# Minibinder variants against the molybdopterin synthase sulfur carrier subunit

The binder covers a stretch of β-sheet on the bacterial molybdopterin synthase sulfur carrier subunit, along with neighbouring loops and the C-terminal tail. This surface has a nonpolar centre and charged edges, and the 64-residue binder meets it with helices 1 and 3. All structures and changes in binding described here are computed predictions, not laboratory measurements.

Target sequence: MINQEITPGFITVEFLGIPKLKAGVPFCKAPAGSLSSIINNLKNRFPKLSQEFLPSPSGKSHVLYSLNGDYFLNDPDTILLDGQQLLIISADAGG

Starting binder: SAEASIEKSHKNWEAWQQAGPESVDAFEKMFKKGLAEAETEAQREFYQVMIRMFKKLVERLRAQ

Modelled complex:
């Protein structure tokens, strides 16, 4: 009970479009947790993908995030739980 | 430009999340046109997933 940072479980991350090309795999597992923690995990594992997580000059993300393909996420503090799926979709997906 | 494309994508997903069932046809046509015009497998996969997500959203709207 003393380790609040332990979040048992994993999510599946699916990369779609340009993120898939840059990640080099169609999906991976990541530790469950906040959207921001998952993004940081992905940045460390997929260096070519890091640019896609940067905000544009207008402040809009280069990617769209979706929980299970059901909802788009816009809050980096959103918590994803064991067994859920995060879709990462290029906002610049081919113009 | 890439910046304009990013802003358009965010506007589109925000609009469609607020839209009622009457807007379904227009959004579906937009994504199907994108799929038909896609020149790479990555672009095709993008539009296929947008169509997939859009259909789920429509199903939720119709159930309300």
């Amino acid at each position: 009970m003393i380790n609040q940072e332990i979040t048992p479980g994993f999510i599946t991350v699916e990369f779609l479009g340009i993120p898939k090309l840059k990640a080099g795999v169609p999906f991976c597992k990541a530790p469950a947790g906040s959207l921001s923690s998952i993004i940081n995990n992905l940045k460390n594992r997929f260096p070519k993908l890091s640019q896609e997580f940067l905000p544009s000059p207008s402040g809009k993300s280069h990617v769209l995030y979706s929980l299970n393909g059901d909802y788009f996420l816009n809050d980096p503090d959103t918590i994803l739980l064991d067994g859920q799926q995060l879709l990462i979709i290029s906002a610049d997906a081919g113009g | 430009s890439a910046e304009a494309s990013i802003e358009k994508s965010h506007k589109n997903w925000e609009a469609w999340q607020q839209a009622g069932p009457e807007s379904v046809d227009a959004f579906e046509k937009m994504f199907k046109k994108g799929l038909a015009e896609a020149e790479t497998e990555a672009q095709r996969e993008f539009y296929q997933v947008m169509i997939r997500m859009f259909k789920k959203l429509v199903e939720r709207l119709r159930a309300q």

Each mutant is made from the template, the best design so far, and compared with it. The starting binder is the first template, and substitutions are kept only where stated. Substituted residues always belong to the binder.

## 1. R60→M

R60, near the end of helix 3, forms a salt bridge and a backbone hydrogen bond with target D70 and rests against target Y71. Introducing R60→M is predicted to lower binding. The mutant cannot be placed reliably on the target. Methionine is long but uncharged, so it probably leaves the aspartate without a partner.

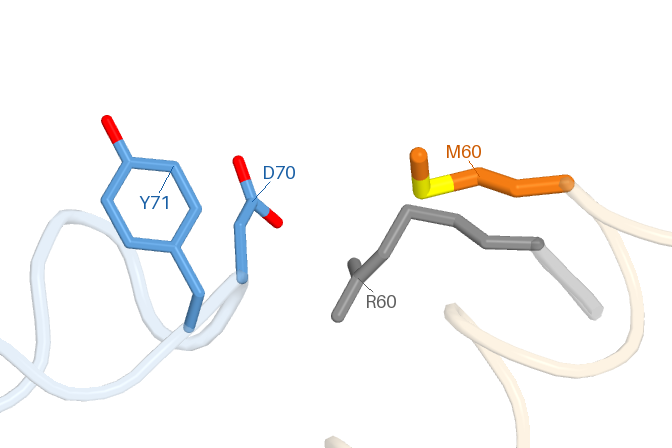
R60→M beside target D70 and Y71, with the old side chain gray, the new one orange and target residues blue. These views use one predicted model apiece and draw its polar contacts as dashes; the text counts only contacts that most of the models share.

## 2. M53→K

M53 in helix 3 lies against target S66, G69 and F72. Against the template, M53→K likely loses heavily on predicted binding. No dependable bound arrangement emerges. Lysine presumably brings a charge into a sheltered spot where nothing compensates for it.

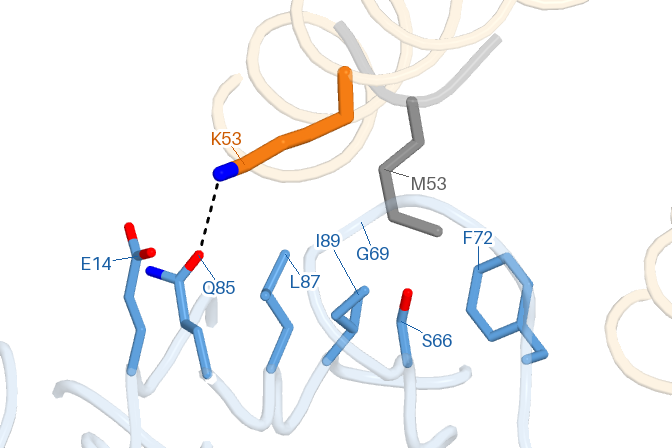
M53→K among target S66, G69, F72, L87 and I89.

## 3. E45→M/Y47→F/R52→A

In helix 3, E45 and R52 form salt bridges with target K20 and E14, respectively, while Y47 grazes target A93. With these substitutions, the modelled binder appears to bind much less tightly. Its position is uncertain. Removing both charge pairs is a plausible cause, though the individual effects cannot be separated.

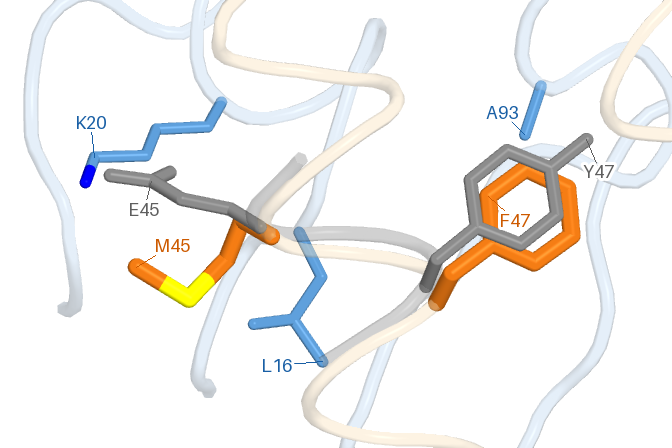
E45→M and Y47→F, overlaid on the template's pose, near target L16, K20 and A93.

## 4. M53→F

An aromatic ring replaces the methionine that contacts target S66, G69 and F72. Introducing M53→F is expected to weaken binding. The complex is too uncertain to assign contacts. Phenylalanine is also nonpolar, which suggests that the site needs methionine's slim, flexible shape as well.

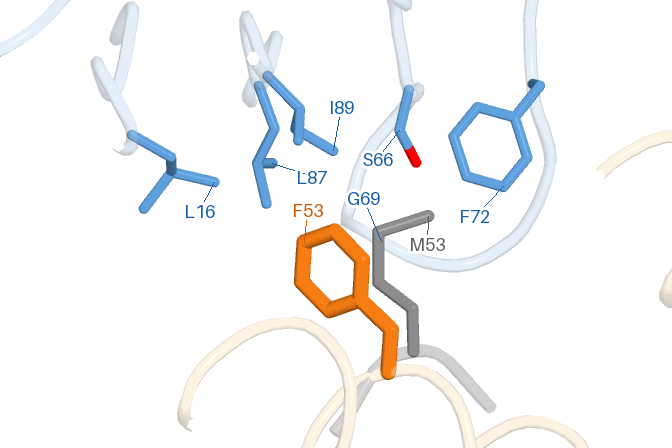
M53→F among target L16, S66, G69 and F72.

## 5. W13→V

W13 in helix 1 leans on target F72. Against the template, W13→V likely ties on predicted binding, and it is not kept. Valine touches target L64 as well as F72. Binder S9 gains a hydrogen bond to the backbone of target G94, while binder A42 leaves target G17. The large ring seems dispensable.

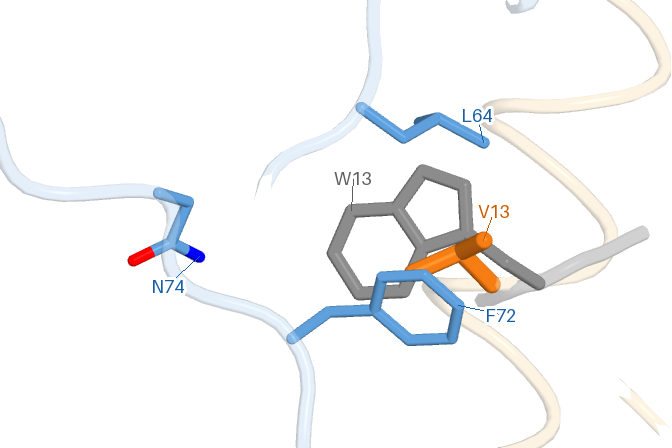
W13→V near target L64, F72 and N74.

## 6. E7→W/R52→K

E7 in helix 1 hydrogen-bonds to target S58, and R52 pairs with target E14. With E7→W/R52→K, the binder is predicted to hold far less tightly. It finds no convincing placement. Tryptophan may crowd the loop, or lysine may lack arginine's reach despite keeping its charge.

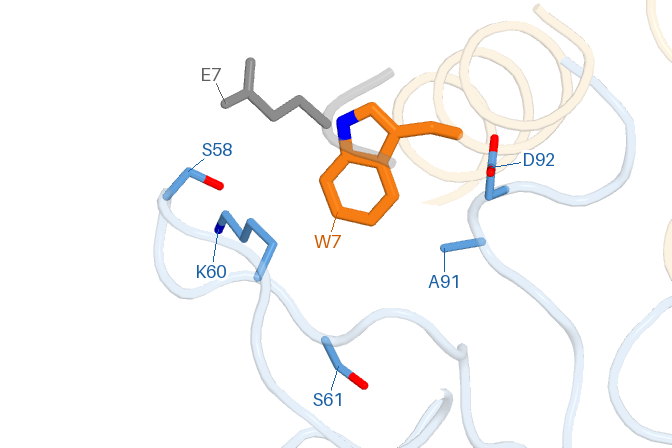
E7→W, overlaid on the template's pose, near target S58, K60 and S61.

## 7. S9→R

S9 in helix 1 sits against A91 in the target's tail and hydrogen-bonds to its backbone. Introducing S9→R is predicted to reduce binding. The new contacts cannot be read with confidence, but arginine is probably too large for so close an approach.

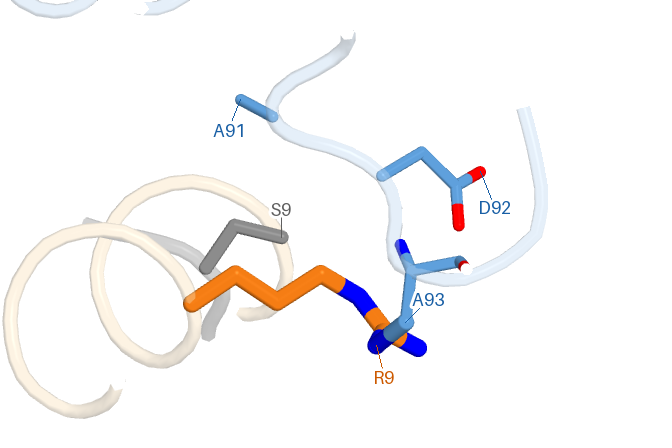
S9→R beside target A91, D92 and A93.

## 8. S9→A/A42→V/V49→A

S9 bonds to target A91, while A42 and V49 in helix 3 touch target G17 and L16, respectively. Against the template, this combination likely wins on predicted binding, and it becomes the new template.

The binder shifts: A9 meets target L64, V42 covers target G17 and I18, and A49 meets target I89. Small side chains at 9 and 49 may let the helices settle against the sheet while valine fills space at its edge. No single substitution can be credited.

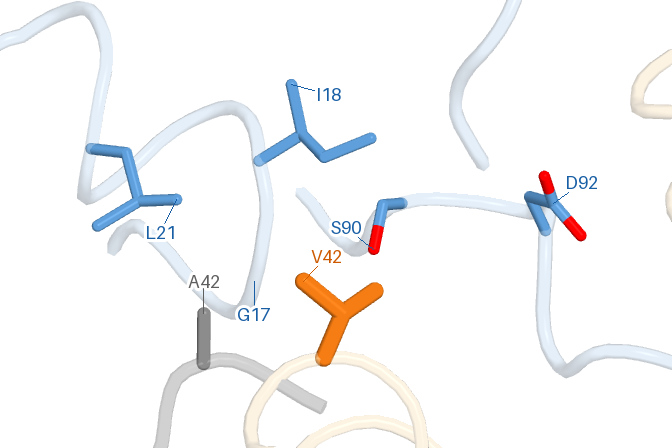
A42→V near target G17, I18, L21 and D92.

## 9. M53→F

In the new template, M53 touches target Y71 as well as S66, G69 and F72. With M53→F, the modelled binder appears to bind far less tightly. Again there is no trustworthy pose. A loss on both templates supports the idea that a rigid ring fits this site poorly.

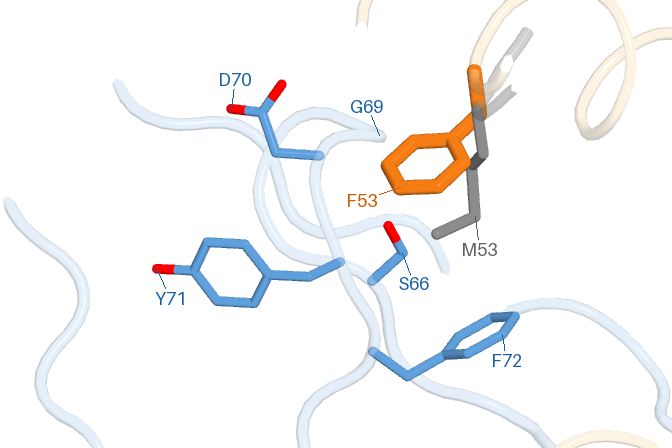
M53→F, overlaid on the template's pose, near target S66, G69, Y71 and F72.

## 10. A9→V/V42→I/R60→E

A9 touches target L64, V42 covers target G17 and I18, and R60 pairs with target D70. Introducing these substitutions is expected to lower binding sharply. The binder's placement is unresolved. Glutamate probably repels the aspartate, and the two enlarged side chains may add crowding.

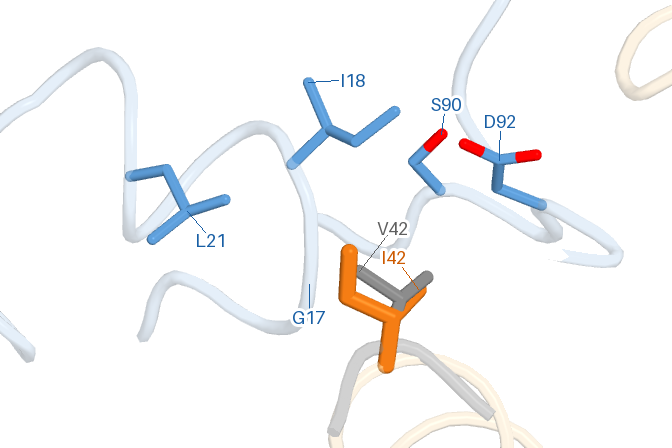
V42→I near target G17, I18, L21 and D92.

## 11. A2→S/Q43→E

A2, at the start of helix 1, rests on target H62, and Q43 in helix 3 brushes target A93. Against the template, A2→S/Q43→E likely loses by a wide margin on predicted binding.

S2 only skims target H62 and D92, and E43 makes no lasting contact. The binder moves, pulling its I6 off target L64 and A91. A negative charge near target D92 may be unfavorable, although neither substitution is tested alone.

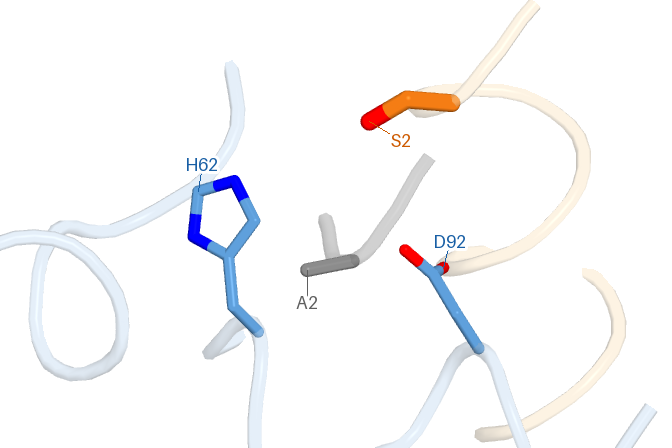
A2→S near target H62 and D92, with the template overlaid on the new pose.

## 12. N12→I

N12 in helix 1 has no consistent contact with the target. With N12→I, the binder is predicted to bind less tightly. Isoleucine makes no lasting contact either, yet the pose changes, separating binder A2, S5 and A9 from target H62, A91 and L64, respectively. The effect seems indirect, perhaps through the seating of helix 1.

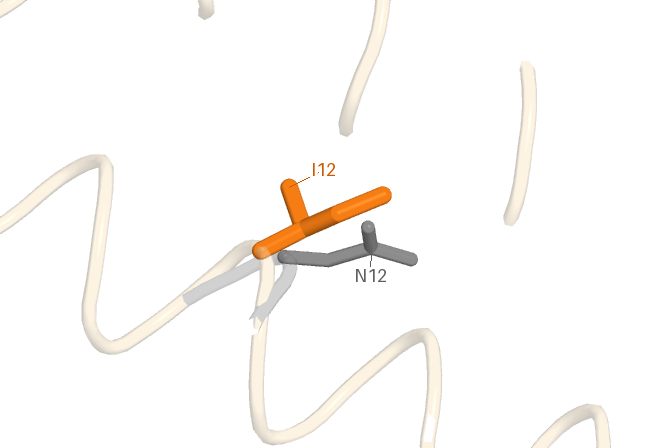
N12→I, with no target residue close enough to draw.

## 13. A2→L/A49→G

A2 contacts target H62, and A49 contacts target I89. Introducing A2→L/A49→G is predicted to weaken binding greatly. No reliable complex results. Glycine removes a packing methyl group and tends to destabilize helices, though the bulkier leucine could also contribute.

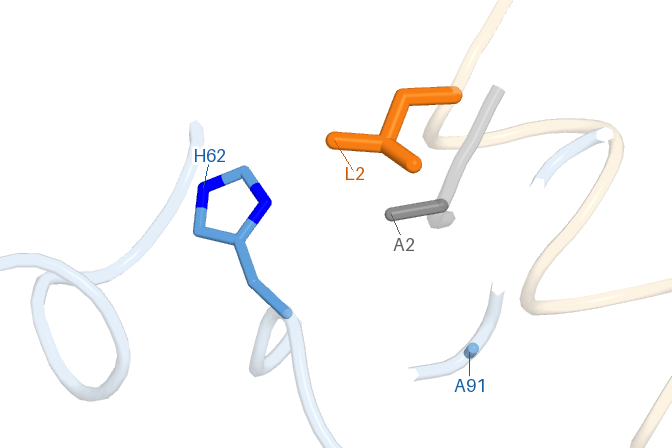
A2→L beside target H62 and A91.

## 14. A2→M/R52→H

A2 lies on target H62, and R52 forms its salt bridge with target E14. Against the template, A2→M/R52→H likely suffers a large loss in predicted binding.

M2 grazes target H62 and D92, H52 has no steady partner, and the binder shifts. Histidine is shorter than arginine and mostly neutral, so the lost bridge is a reasonable suspect, though methionine may share the blame.

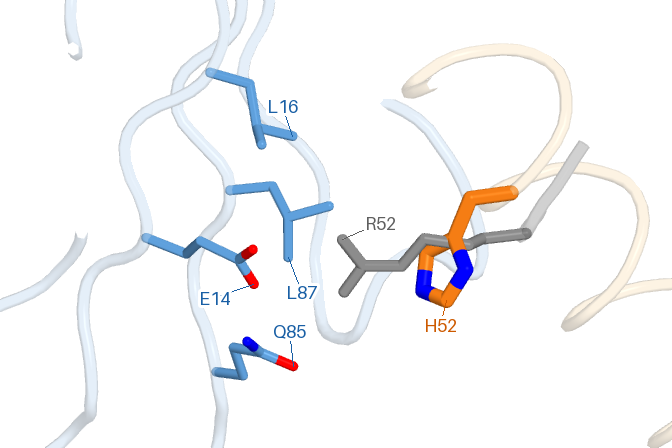
R52→H near target E14, L16, Q85 and L87.

## 15. N12→I/W13→A

N12 has no regular target partner, while W13 presses on target Y71 and F72. With N12→I/W13→A, the modelled binder appears to bind much more tightly, and this mutant becomes the template.

A13 fits against target L64 and F72, and I12 lightly touches target A93. The binder repositions, giving up some helix 1 packing while its S5 gains hydrogen bonds to target D92 and the A93 backbone. Since N12→I alone is unfavorable, W13→A makes the difference, at least alongside I12. Removing the ring may let the helix sit where it better engages the tail.

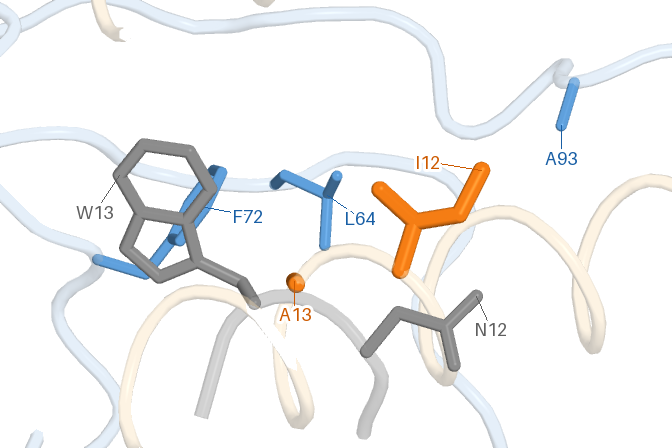
W13→A and N12→I near target L64, F72 and A93, with the previous template overlaid on the new pose.

## 16. F54→N

F54 in helix 3 makes no persistent target contact. Introducing F54→N is predicted to raise binding, and the substitution joins the template. N54 also stays off the target, but binder A9 now touches target D92 and binder Q17 reaches target Y71. An adjustment within the binder is possible; direct contacts at 54 do not explain the gain.

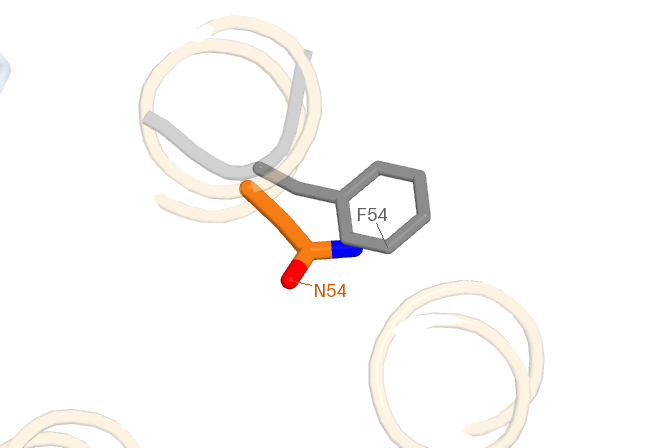
F54→N, with no target residue near enough to show.

## 17. S5→P/Q17→N/V42→F

S5 hydrogen-bonds to target D92, A93 and G94. Q17 in helix 1 contacts target Y71 and F72, and V42 touches target G17, I18 and D92. Against the template, this mutant likely loses heavily on predicted binding.

P5 retains only packing against target G94. N17 keeps a hydrogen bond to the backbone of target F72 but misses Y71, and F42 loses target D92. Proline has neither a hydroxyl nor a backbone NH, so the lost bonds to the tail are a likely cause, though not an isolated one.

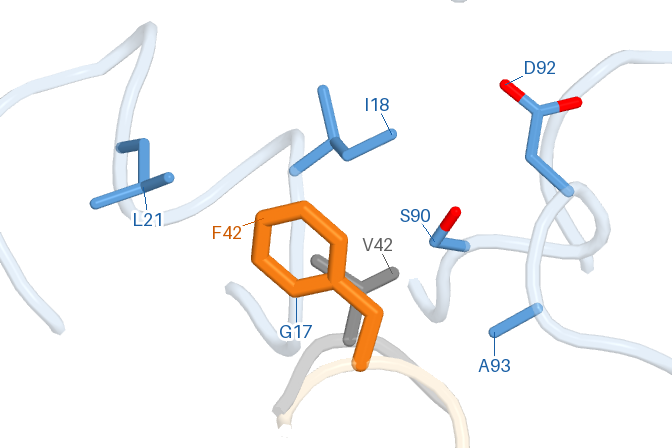
V42→F among target G17, I18, L21, D92 and A93.

## 18. I6→K/E7→M/K56→Q

In helix 1, I6 skims the target loop around K60, and E7 has no stable contact. K56 in helix 3 pairs with target D70 and bonds to the backbone of target N68. With these substitutions, the modelled binder appears to bind about as tightly, so the template stays.

K6 lies along target S56, K60, S61 and H62, and M7 touches target K60. Q56 hydrogen-bonds to target N68, G69 and D70. These contacts may offset the lost salt bridge.

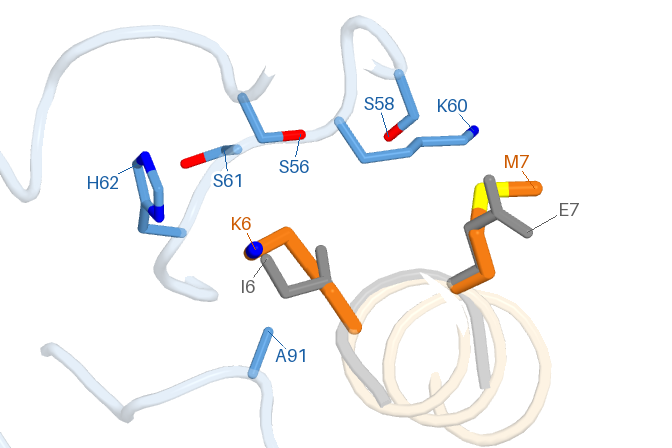
I6→K and E7→M near target S56, S58, K60, S61 and H62.

## What the target wants from a binder

The best design is mutant 16, which carries S9→A/N12→I/W13→A/A42→V/V49→A/F54→N. Its interface is confidently modelled, and its predicted binding is far better than that of the start.

Final binder: SAEASIEKAHKIAEAWQQAGPESVDAFEKMFKKGLAEAETEVQREFYQAMIRMNKKLVERLRAQ

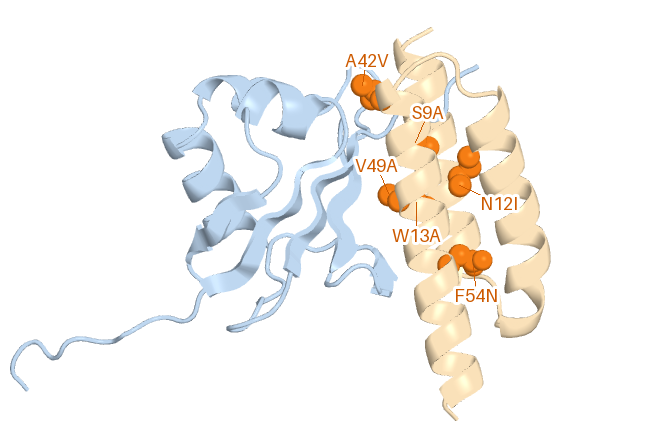
The final complex, with the target pale blue, the binder pale orange and side chains that differ from the start as orange spheres.

At the centre, the predictions favor close nonpolar packing: flexible methionine at binder position 53, with W16, F46 and M50 helping to cover target F72 and L64. They favor small residues at binder positions 9, 13 and 49 and valine at 42, although these gains come from combined substitutions.

At the edges, they favor complementary charges, with binder R60 facing target D70, binder R52 facing target E14 and binder E45 facing target K20. Only R60 is tested alone, and position 56 seems to accept a neutral hydrogen-bonding side chain. The target's tail is held by hydrogen bonds from binder S5, Q43 and Y47. Away from the interface, asparagine is preferred to phenylalanine at 54.

The predictions argue against lysine or phenylalanine at binder position 53, arginine at 9, isoleucine at 12 while W13 remains, and loss of the positive charge at 60. With less certainty, they also disfavor proline at 5, glutamate at 43, glycine at 49 and replacement of R52.